Client: The target is a DUF2141 domain-containing protein from Bacteroidota, and the binder is a nanobody. Residues are numbered sequentially along each chain.
Target sequence: MKTTIFTAFLLCTSVMARAQQAKLSINVTNVEPGKGTVILNIYDKKEDFLKKVFLSKTLKADDSNLTFVIELPRKGIYAITVFQDKDDNKKLKQDWFGIPQEPVGYGNNFKPSAKPGFKDCSIRVDRDHVIQTIKLY
Starting nanobody: QVQLVETGGGLVQPGGSLKLSCAASGSSVSLYNMGWYRQAPGKQRELVATMYVDGYTTSEDSVKGRFTISRDNAKNTVYLQMNSLKPEDTAVYYCNAALPFPGGRDYWGQGTQVTVSS

Folding the sequences together gives this model.
Amino acid sequence: MKTTIFTAFLLCTSVMARAQQAKLSINVTNVEPGKGTVILNIYDKKEDFLKKVFLSKTLKADDSNLTFVIELPRKGIYAITVFQDKDDNKKLKQDWFGIPQEPVGYGNNFKPSAKPGFKDCSIRVDRDHVIQTIKLY
Amino acid sequence: QVQLVETGGGLVQPGGSLKLSCAASGSSVSLYNMGWYRQAPGKQRELVATMYVDGYTTSEDSVKGRFTISRDNAKNTVYLQMNSLKPEDTAVYYCNAALPFPGGRDYWGQGTQVTVSS
């Protein structure tokens, strides 16, 4: 009897884990081809926004349009930032006022006038495959 | 927060090889974009190679094909394999850990000397 319950429990947990998984496709546009790399960062908690990346993906800037395909372990709310690191210094260049000097994009194509917030850059990943296009500015 | 210690430098003949190690403590190397920089006497510090959080790597043209950056998360260590060394590779080599977002802080090691001479 315990063996039958244990087997059913294992099957149930596997089905539930897969049902929580999601794929996120981000089409990044307005990339400057031939100039360094494009970095996509994902944050899953407000307190981690612009402090501790949940997941990061990097692609060579080979095309004006790049597609990032991300496997997420669970559906949820995720903030997205994207920037092009043209000189491969791993940092977004900013001027004296903190304004980015390299192309940057945010979830929902949010255009901040100052430092962006978690909520403004967040997308709801509530189905098996979510797609968004983010333009670099 | 993260402390970095470079080892593996030394004197080597032209055409030789060295493997540099950057041991990290206080935080995991997997959370940072990791980099190797070098500074020759009288010159500015220059980027040599980068490993991004997701494992993507880049290297400068002058070392491309000769130097390889790698990471061992279990040992919390980043490496620079340097092959076909030339006298112009002589420099102090520094490990750098950078938070992978705009305006994020970075951290530096103390450096290890590499000297390539006959």
Every structure and every outcome we discuss is computed, not measured in a laboratory.

Client: The first trial makes one mutation, Val53Leu. What does the old residue do?

Consultant: Val53 sits in the binder's CDR2 and packs against the target's Ser56. With leucine there, the modelled interaction gets stronger, so Leu53 is carried forward. It keeps Ser56 and also reaches the target's Val53. The likely reason is size: leucine offers more greasy surface to a nonpolar neighbour.

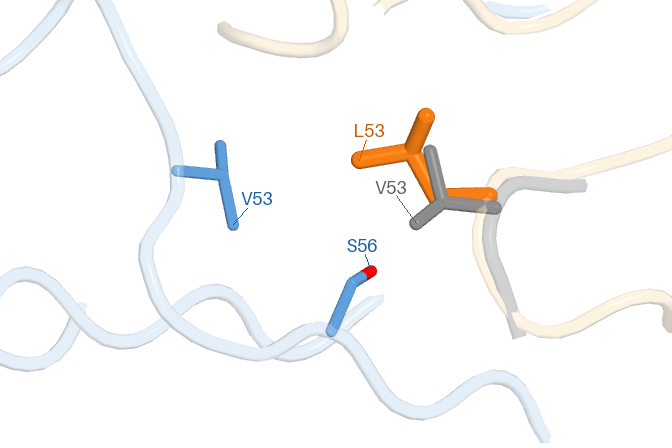
Val53Leu near target residues Val53 and Ser56, with the old side chain gray, the new one orange and the target blue. The close-ups each come from a single predicted structure, whose polar contacts are dashed; the discussion ignores those that don't recur across predictions.

Client: Next is Leu31Arg/Phe101Val, one mutation in CDR1 and one in CDR3. What are those residues touching?

Consultant: Leu31 has no lasting contact with the target, while Phe101 packs on the target's Leu50 and Lys51. The pair is predicted to bind better and becomes the running best. Arg31 now hydrogen-bonds to the backbone of Lys51, and Val101 still covers Leu50 and Lys51. A polar side chain able to hydrogen-bond plausibly suits position 31 better than leucine, but the two mutations can't be credited separately.

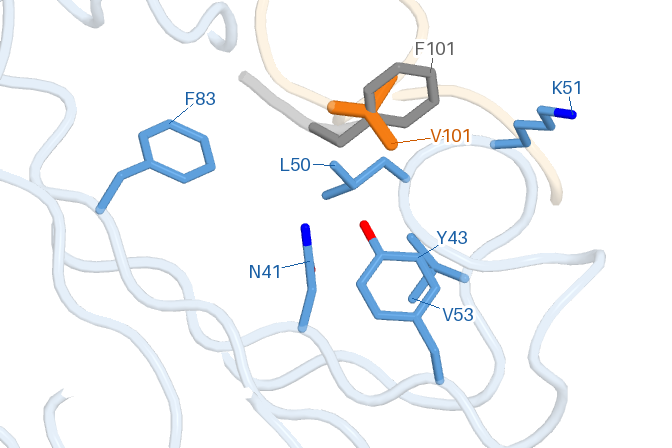
Phe101Val beside target residues Leu50, Lys51 and Phe83.

Client: Now Asn33Ile/Leu53Val/Tyr56Arg. What is at stake?

Consultant: Asn33, in CDR1, packs on the target's Lys90 and hydrogen-bonds to its backbone. In CDR2, Leu53 covers Val53 and Ser56 of the target, and Tyr56 lies against Thr37 and Thr58. The triple mutant is predicted to bind far worse, and the running best stays. The model finds no reliable placement for it, so there are no new contacts to describe. Losing the aromatic ring at 56 may contribute, though the three mutations can't be separated.

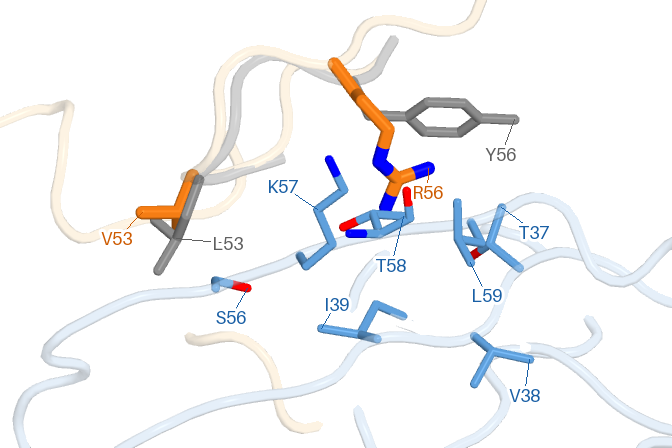
Tyr56Arg and Leu53Val laid onto the earlier pose, near target residues Thr37, Ser56 and Thr58.

Client: What about Thr50Gln/Tyr56Asp, both in CDR2?

Consultant: Thr50 packs on the target's Lys90, and Tyr56 on Thr37 and Thr58. The modelled interaction gets much weaker, and the pair is dropped. Again the binding pose can't be trusted, so the new contacts are unknown. Aspartate is small and has no ring to replace tyrosine's, which may matter here, but glutamine could share the blame.

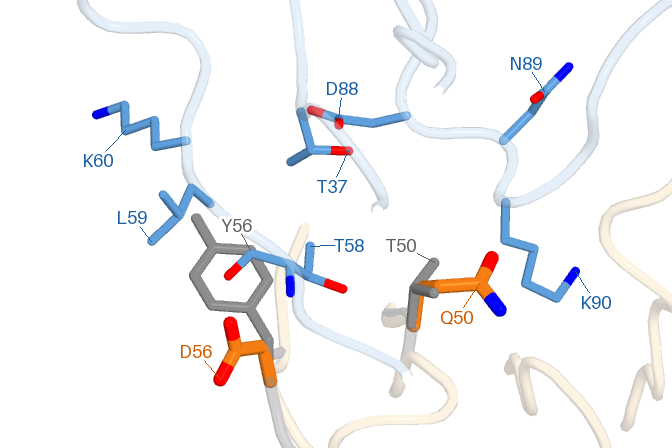
Tyr56Asp and Thr50Gln laid onto the earlier pose, near target residues Thr37, Thr58 and Lys90.

Client: The next trial changes one CDR3 residue, Val101Pro. Does it keep the same neighbours?

Consultant: Val101 packs on the target's Leu50 and Lys51. Proline there is predicted to bind worse, so valine stays. Pro101 touches Phe83, Lys91 and Leu92 instead. Meanwhile, backbone hydrogen bonds from the binder's Pro100 to Asn41 and from its Gly103 to Gln94 disappear. Proline restricts the backbone, which may disturb the loop around it.

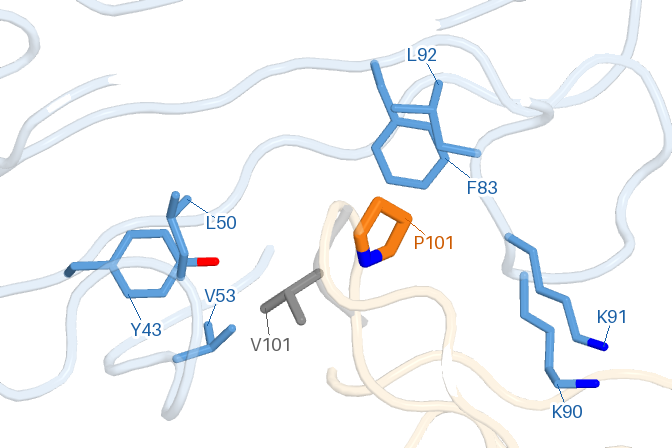
Val101Pro near target residues Leu50, Phe83, Lys91 and Leu92.

Client: Then Arg31Lys/Gly35Asp/Tyr52Asn. What do those three contribute?

Consultant: Arg31 hydrogen-bonds to the backbone of the target's Lys51, and Gly35, also in CDR1, only grazes Lys90. Tyr52, in CDR2, does much more: it hydrogen-bonds to Thr37 and Asp85 and packs on Ile39, Thr58 and Lys90. Together the mutations are predicted to bind far worse and are not kept. No dependable pose emerges. Asparagine lacks tyrosine's aromatic surface, a plausible cost that this trial can't isolate.

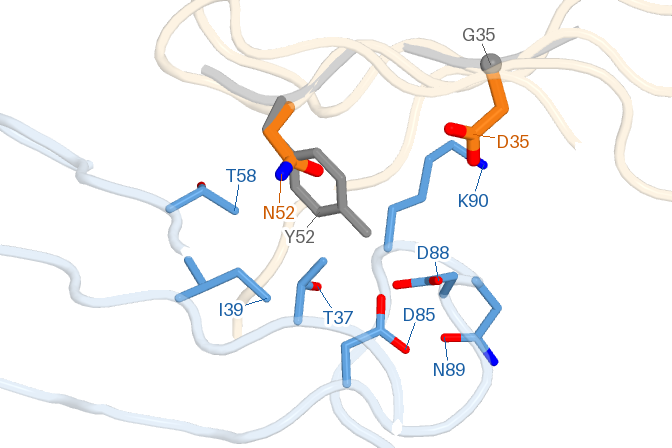
Tyr52Asn and Gly35Asp laid onto the earlier pose, near target residues Thr37, Ile39, Asp85 and Lys90.

Client: And Arg31Asn/Asp54Phe?

Consultant: Arg31 holds the backbone of Lys51 as before. Asp54, in CDR2, packs on the target's Ser56, Lys57 and Thr58 and hydrogen-bonds to Thr58, including its backbone. The modelled interaction weakens greatly, so both original residues remain. The model can't place this variant with confidence. Phenylalanine's side chain can't form hydrogen bonds, which may explain part of the loss, with the change at 31 as a possible partner.

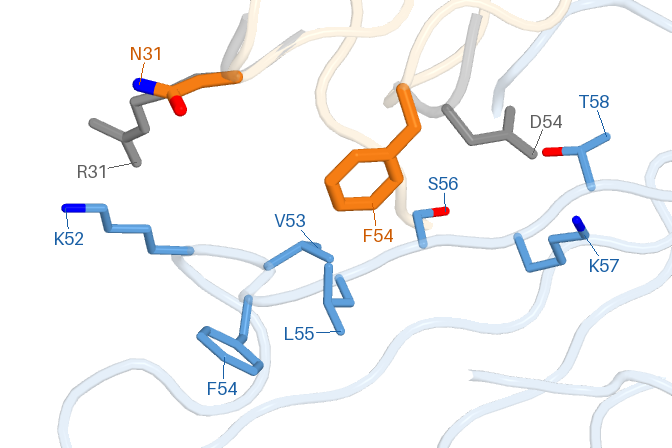
Asp54Phe and Arg31Asn laid onto the earlier pose, near target residues Ser56, Lys57 and Thr58.

Client: Tyr56Gly comes alone. What does it test?

Consultant: It removes the whole side chain that packs on the target's Thr37 and Thr58. The variant is predicted to bind far worse, and Tyr56 stays. Gly56 just brushes Thr58. The binder's Tyr52 picks up contact with Thr37, but Asp54 loses Ser56. With no other mutation involved, the loss points to Tyr56 itself, probably through its large aromatic surface.

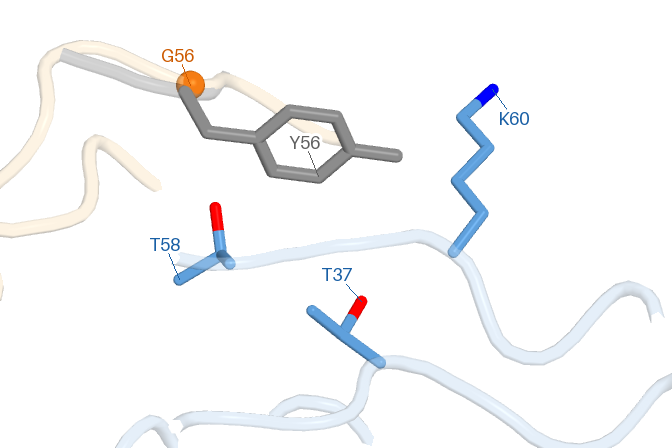
Tyr56Gly near target residues Thr37, Thr58 and Lys60.

Client: Now Asn33His/Thr50Arg/Tyr52Phe. What do the old residues hold?

Consultant: Asn33 and Thr50 both pack on the target's Lys90, with Asn33 also hydrogen-bonding to its backbone. Tyr52 hydrogen-bonds to Thr37 and Asp85 and packs on Ile39, Thr58 and Lys90. The modelled interaction gets stronger, and this triple mutant is the new running best. The pose shifts: His33 packs on Ile39, Phe52 on Thr37, Ile39 and Thr58, and Arg50 forms salt bridges with Asp85 and Asp88. Opposite charges probably help at 50, even with Lys90 close by, but the gain belongs to the set.

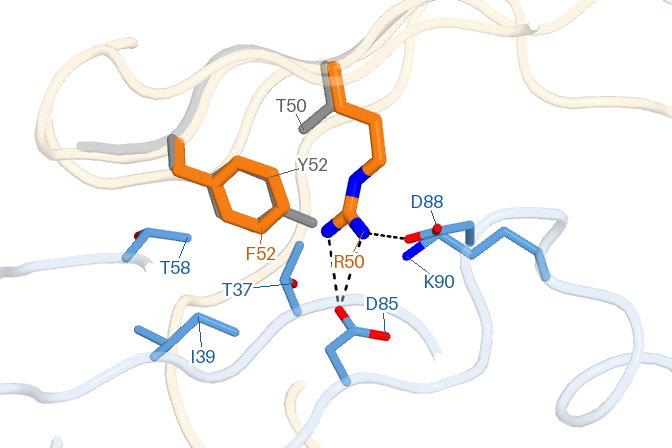
Tyr52Phe and Thr50Arg near target residues Thr37, Ile39, Asp85, Asp88 and Lys90.

Client: Asp106Ser is a single mutation in CDR3. Is there a charge involved?

Consultant: Yes. In the shifted pose, Asp106 packs on the target's Lys90 and forms salt bridges with Lys90 and Lys93. Even so, predicted binding is about the same with serine, and the running best keeps aspartate. Ser106 has no lasting contact, and the binder's Tyr37 and Leu47 lose hydrogen bonds to Asp88 and Asn89. The contacts don't explain why so little changes.

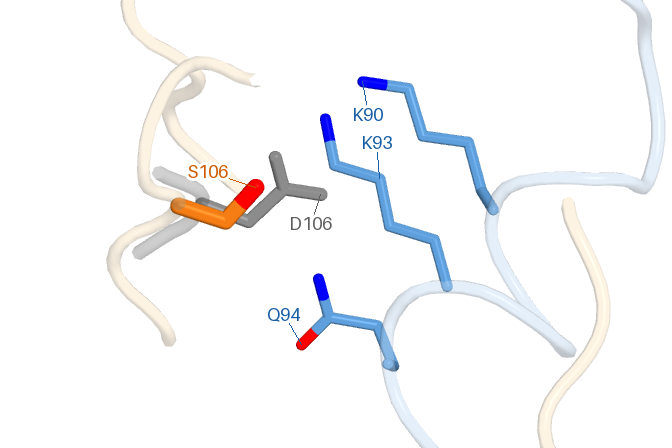
Asp106Ser near target residues Lys90, Lys93 and Gln94.

Client: Next, Val29Ile/Leu53Ile/Val101Phe. Where do they sit?

Consultant: Val29, in CDR1, makes no steady contact. Leu53 packs on the target's Val53 and Ser56, and Val101 on Leu50. The trio is predicted to bind worse and isn't carried forward. Ile29 still touches nothing lasting, Ile53 keeps only Ser56, and Phe101 covers Leu50 and Lys51. The lost contact with Val53 may count, as isoleucine's branched shape differs from leucine's, but the evidence is mixed.

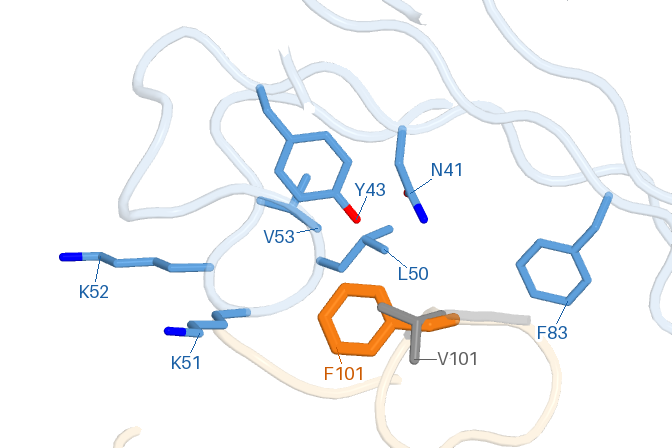
Val101Phe near target residues Leu50, Lys51 and Phe83.

Client: What of Asp54Glu/Tyr56Trp, which keeps a charge and a ring?

Consultant: Asp54 packs on Ser56, Lys57 and Thr58 and hydrogen-bonds to Thr58; Tyr56 packs on Thr58. The modelled interaction becomes far weaker, so the pair is rejected. No trustworthy pose is available. Both replacements are larger than the originals, so tight space is one possible reason.

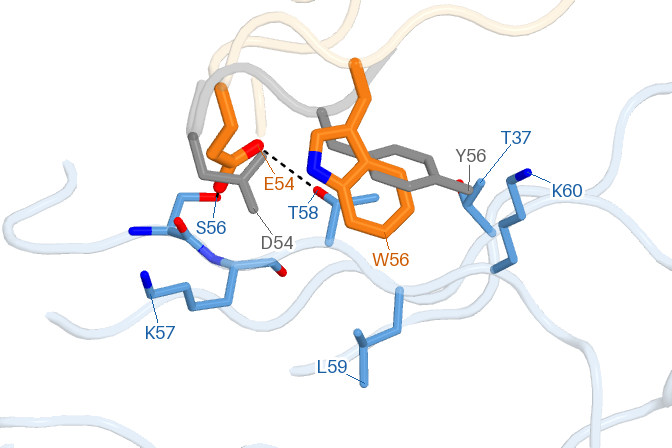
Asp54Glu and Tyr56Trp near target residues Ser56, Lys57 and Thr58.

Client: Then Phe52His/Asp54His/Pro102Trp?

Consultant: Phe52 packs on the target's Thr37, Ile39 and Thr58, and Asp54 keeps its hold on Thr58. Pro102, in CDR3, packs on Phe83 and Val104. This combination is predicted to bind far worse and goes no further. Its pose is unreliable too. Histidine is more polar than phenylalanine, a poorer match for Ile39, but any of the three could be responsible.

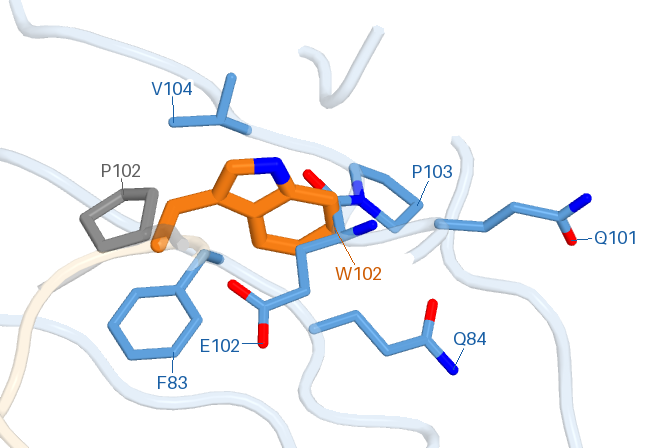
Pro102Trp laid onto the earlier pose, near target residues Phe83, Glu102 and Val104.

Client: And Leu53Trp/Asn96Asp?

Consultant: Leu53 packs on the target's Val53 and Ser56, while Asn96, in CDR3, hardly meets Lys90. The modelled interaction gets much weaker, and neither mutation is retained. The model gives no firm picture of the new contacts. Tryptophan may simply be too bulky at 53; the part played by Asp96 is unclear.

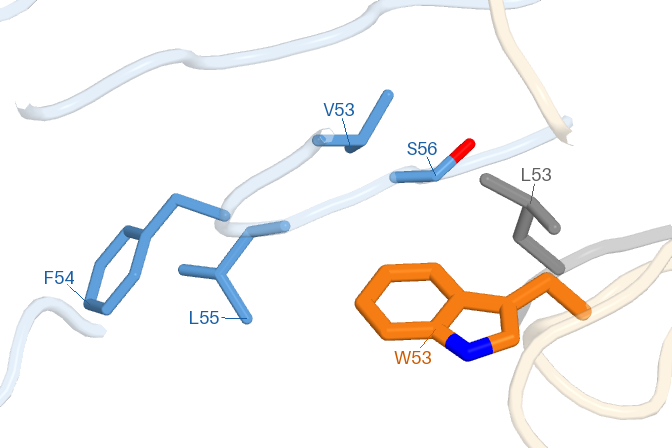
Leu53Trp near target residues Val53, Phe54 and Ser56.

Client: Asn96Tyr changes that CDR3 position alone. What happens?

Consultant: Asn96 starts with only its slight touch on Lys90. Yet tyrosine is predicted to bind far worse, and asparagine stays. Tyr96 finds no lasting contact, the pose shifts, and Tyr37 and Leu47 of the binder lose hydrogen bonds to Asp88 and Asn89. Tyrosine's bulk may force that shift. The lost bonds alone don't account for the result, since Asp106Ser loses them too at little predicted cost.

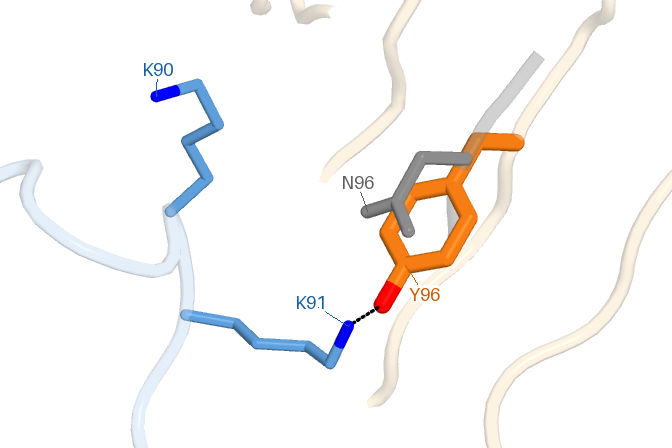
Asn96Tyr near target residues Lys90 and Lys91.

Client: Now Phe52Tyr/Leu53Val, which brings back both starting residues.

Consultant: Phe52 packs on Thr37, Ile39 and Thr58, and Leu53 on the target's Val53 and Ser56. Reverting both is predicted to bind far worse, so the running best stands. Tyr52 gains a hydrogen bond to Thr37, but Val53 keeps only Ser56. The pose shifts, and the binder's Tyr37 loses its hydrogen bond to Asp88's backbone. Valine's smaller greasy surface may be part of the cause.

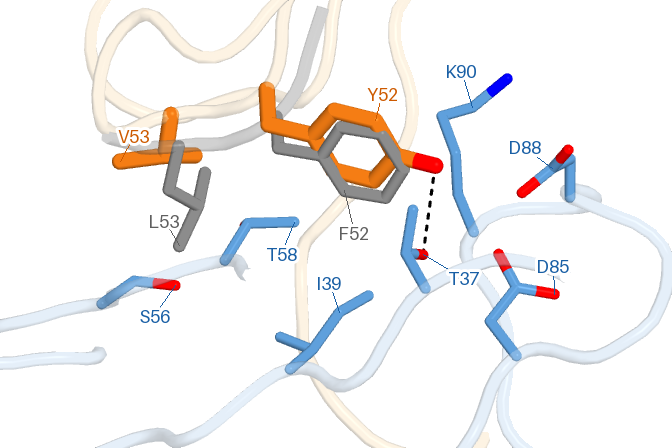
Phe52Tyr and Leu53Val near target residues Thr37, Ile39, Ser56 and Asp88.

Client: Which design is the overall best?

Consultant: The Asn33His/Thr50Arg/Tyr52Phe design, which also carries Leu53, Arg31 and Val101 from earlier trials. It is predicted to bind far better than the starting nanobody.
Final sequence: QVQLVETGGGLVQPGGSLKLSCAASGSSVSRYHMGWYRQAPGKQRELVARMFLDGYTTSEDSVKGRFTISRDNAKNTVYLQMNSLKPEDTAVYYCNAALPVPGGRDYWGQGTQVTVSS

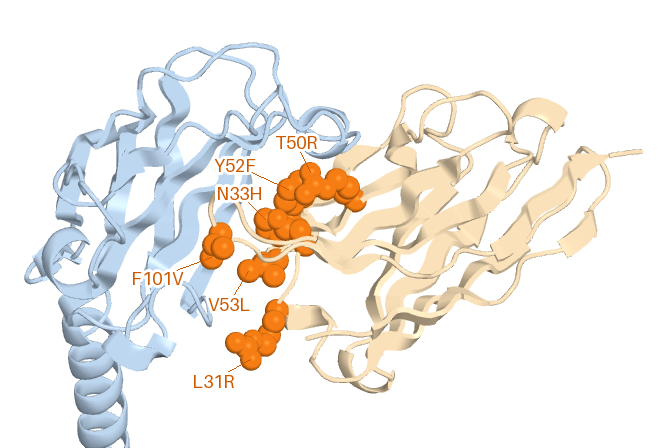
The whole final complex, with the target pale blue, the binder pale orange and the side chains that differ from the start shown as orange spheres.

Client: So what does this target want from a binder?

Consultant: The predictions favor a CDR2 that carries much of the interface. Position 56 wants tyrosine: glycine alone is very costly, and arginine, aspartate and tryptophan all fail in combinations. Position 53 favors leucine, which improves on valine by itself; isoleucine and tryptophan appear only in weaker combinations. Aspartate at 54 looks worth keeping for its bonds to Thr58, though its replacements are never tested alone. Position 52 appears to need an aromatic residue, with phenylalanine in the best design, and arginine at 50 can pair with the target's Asp85 and Asp88. In CDR1, Arg31 and His33 belong to successful sets, so their own shares are unknown.

In CDR3, valine suits 101 and proline should be avoided there; phenylalanine is less clear. Asparagine should stay at 96, where tyrosine is harmful even though the original barely makes contact. Asp106 seems replaceable by serine despite its salt bridges. So a visible contact isn't proof of importance, and a missing one doesn't make a position free to change.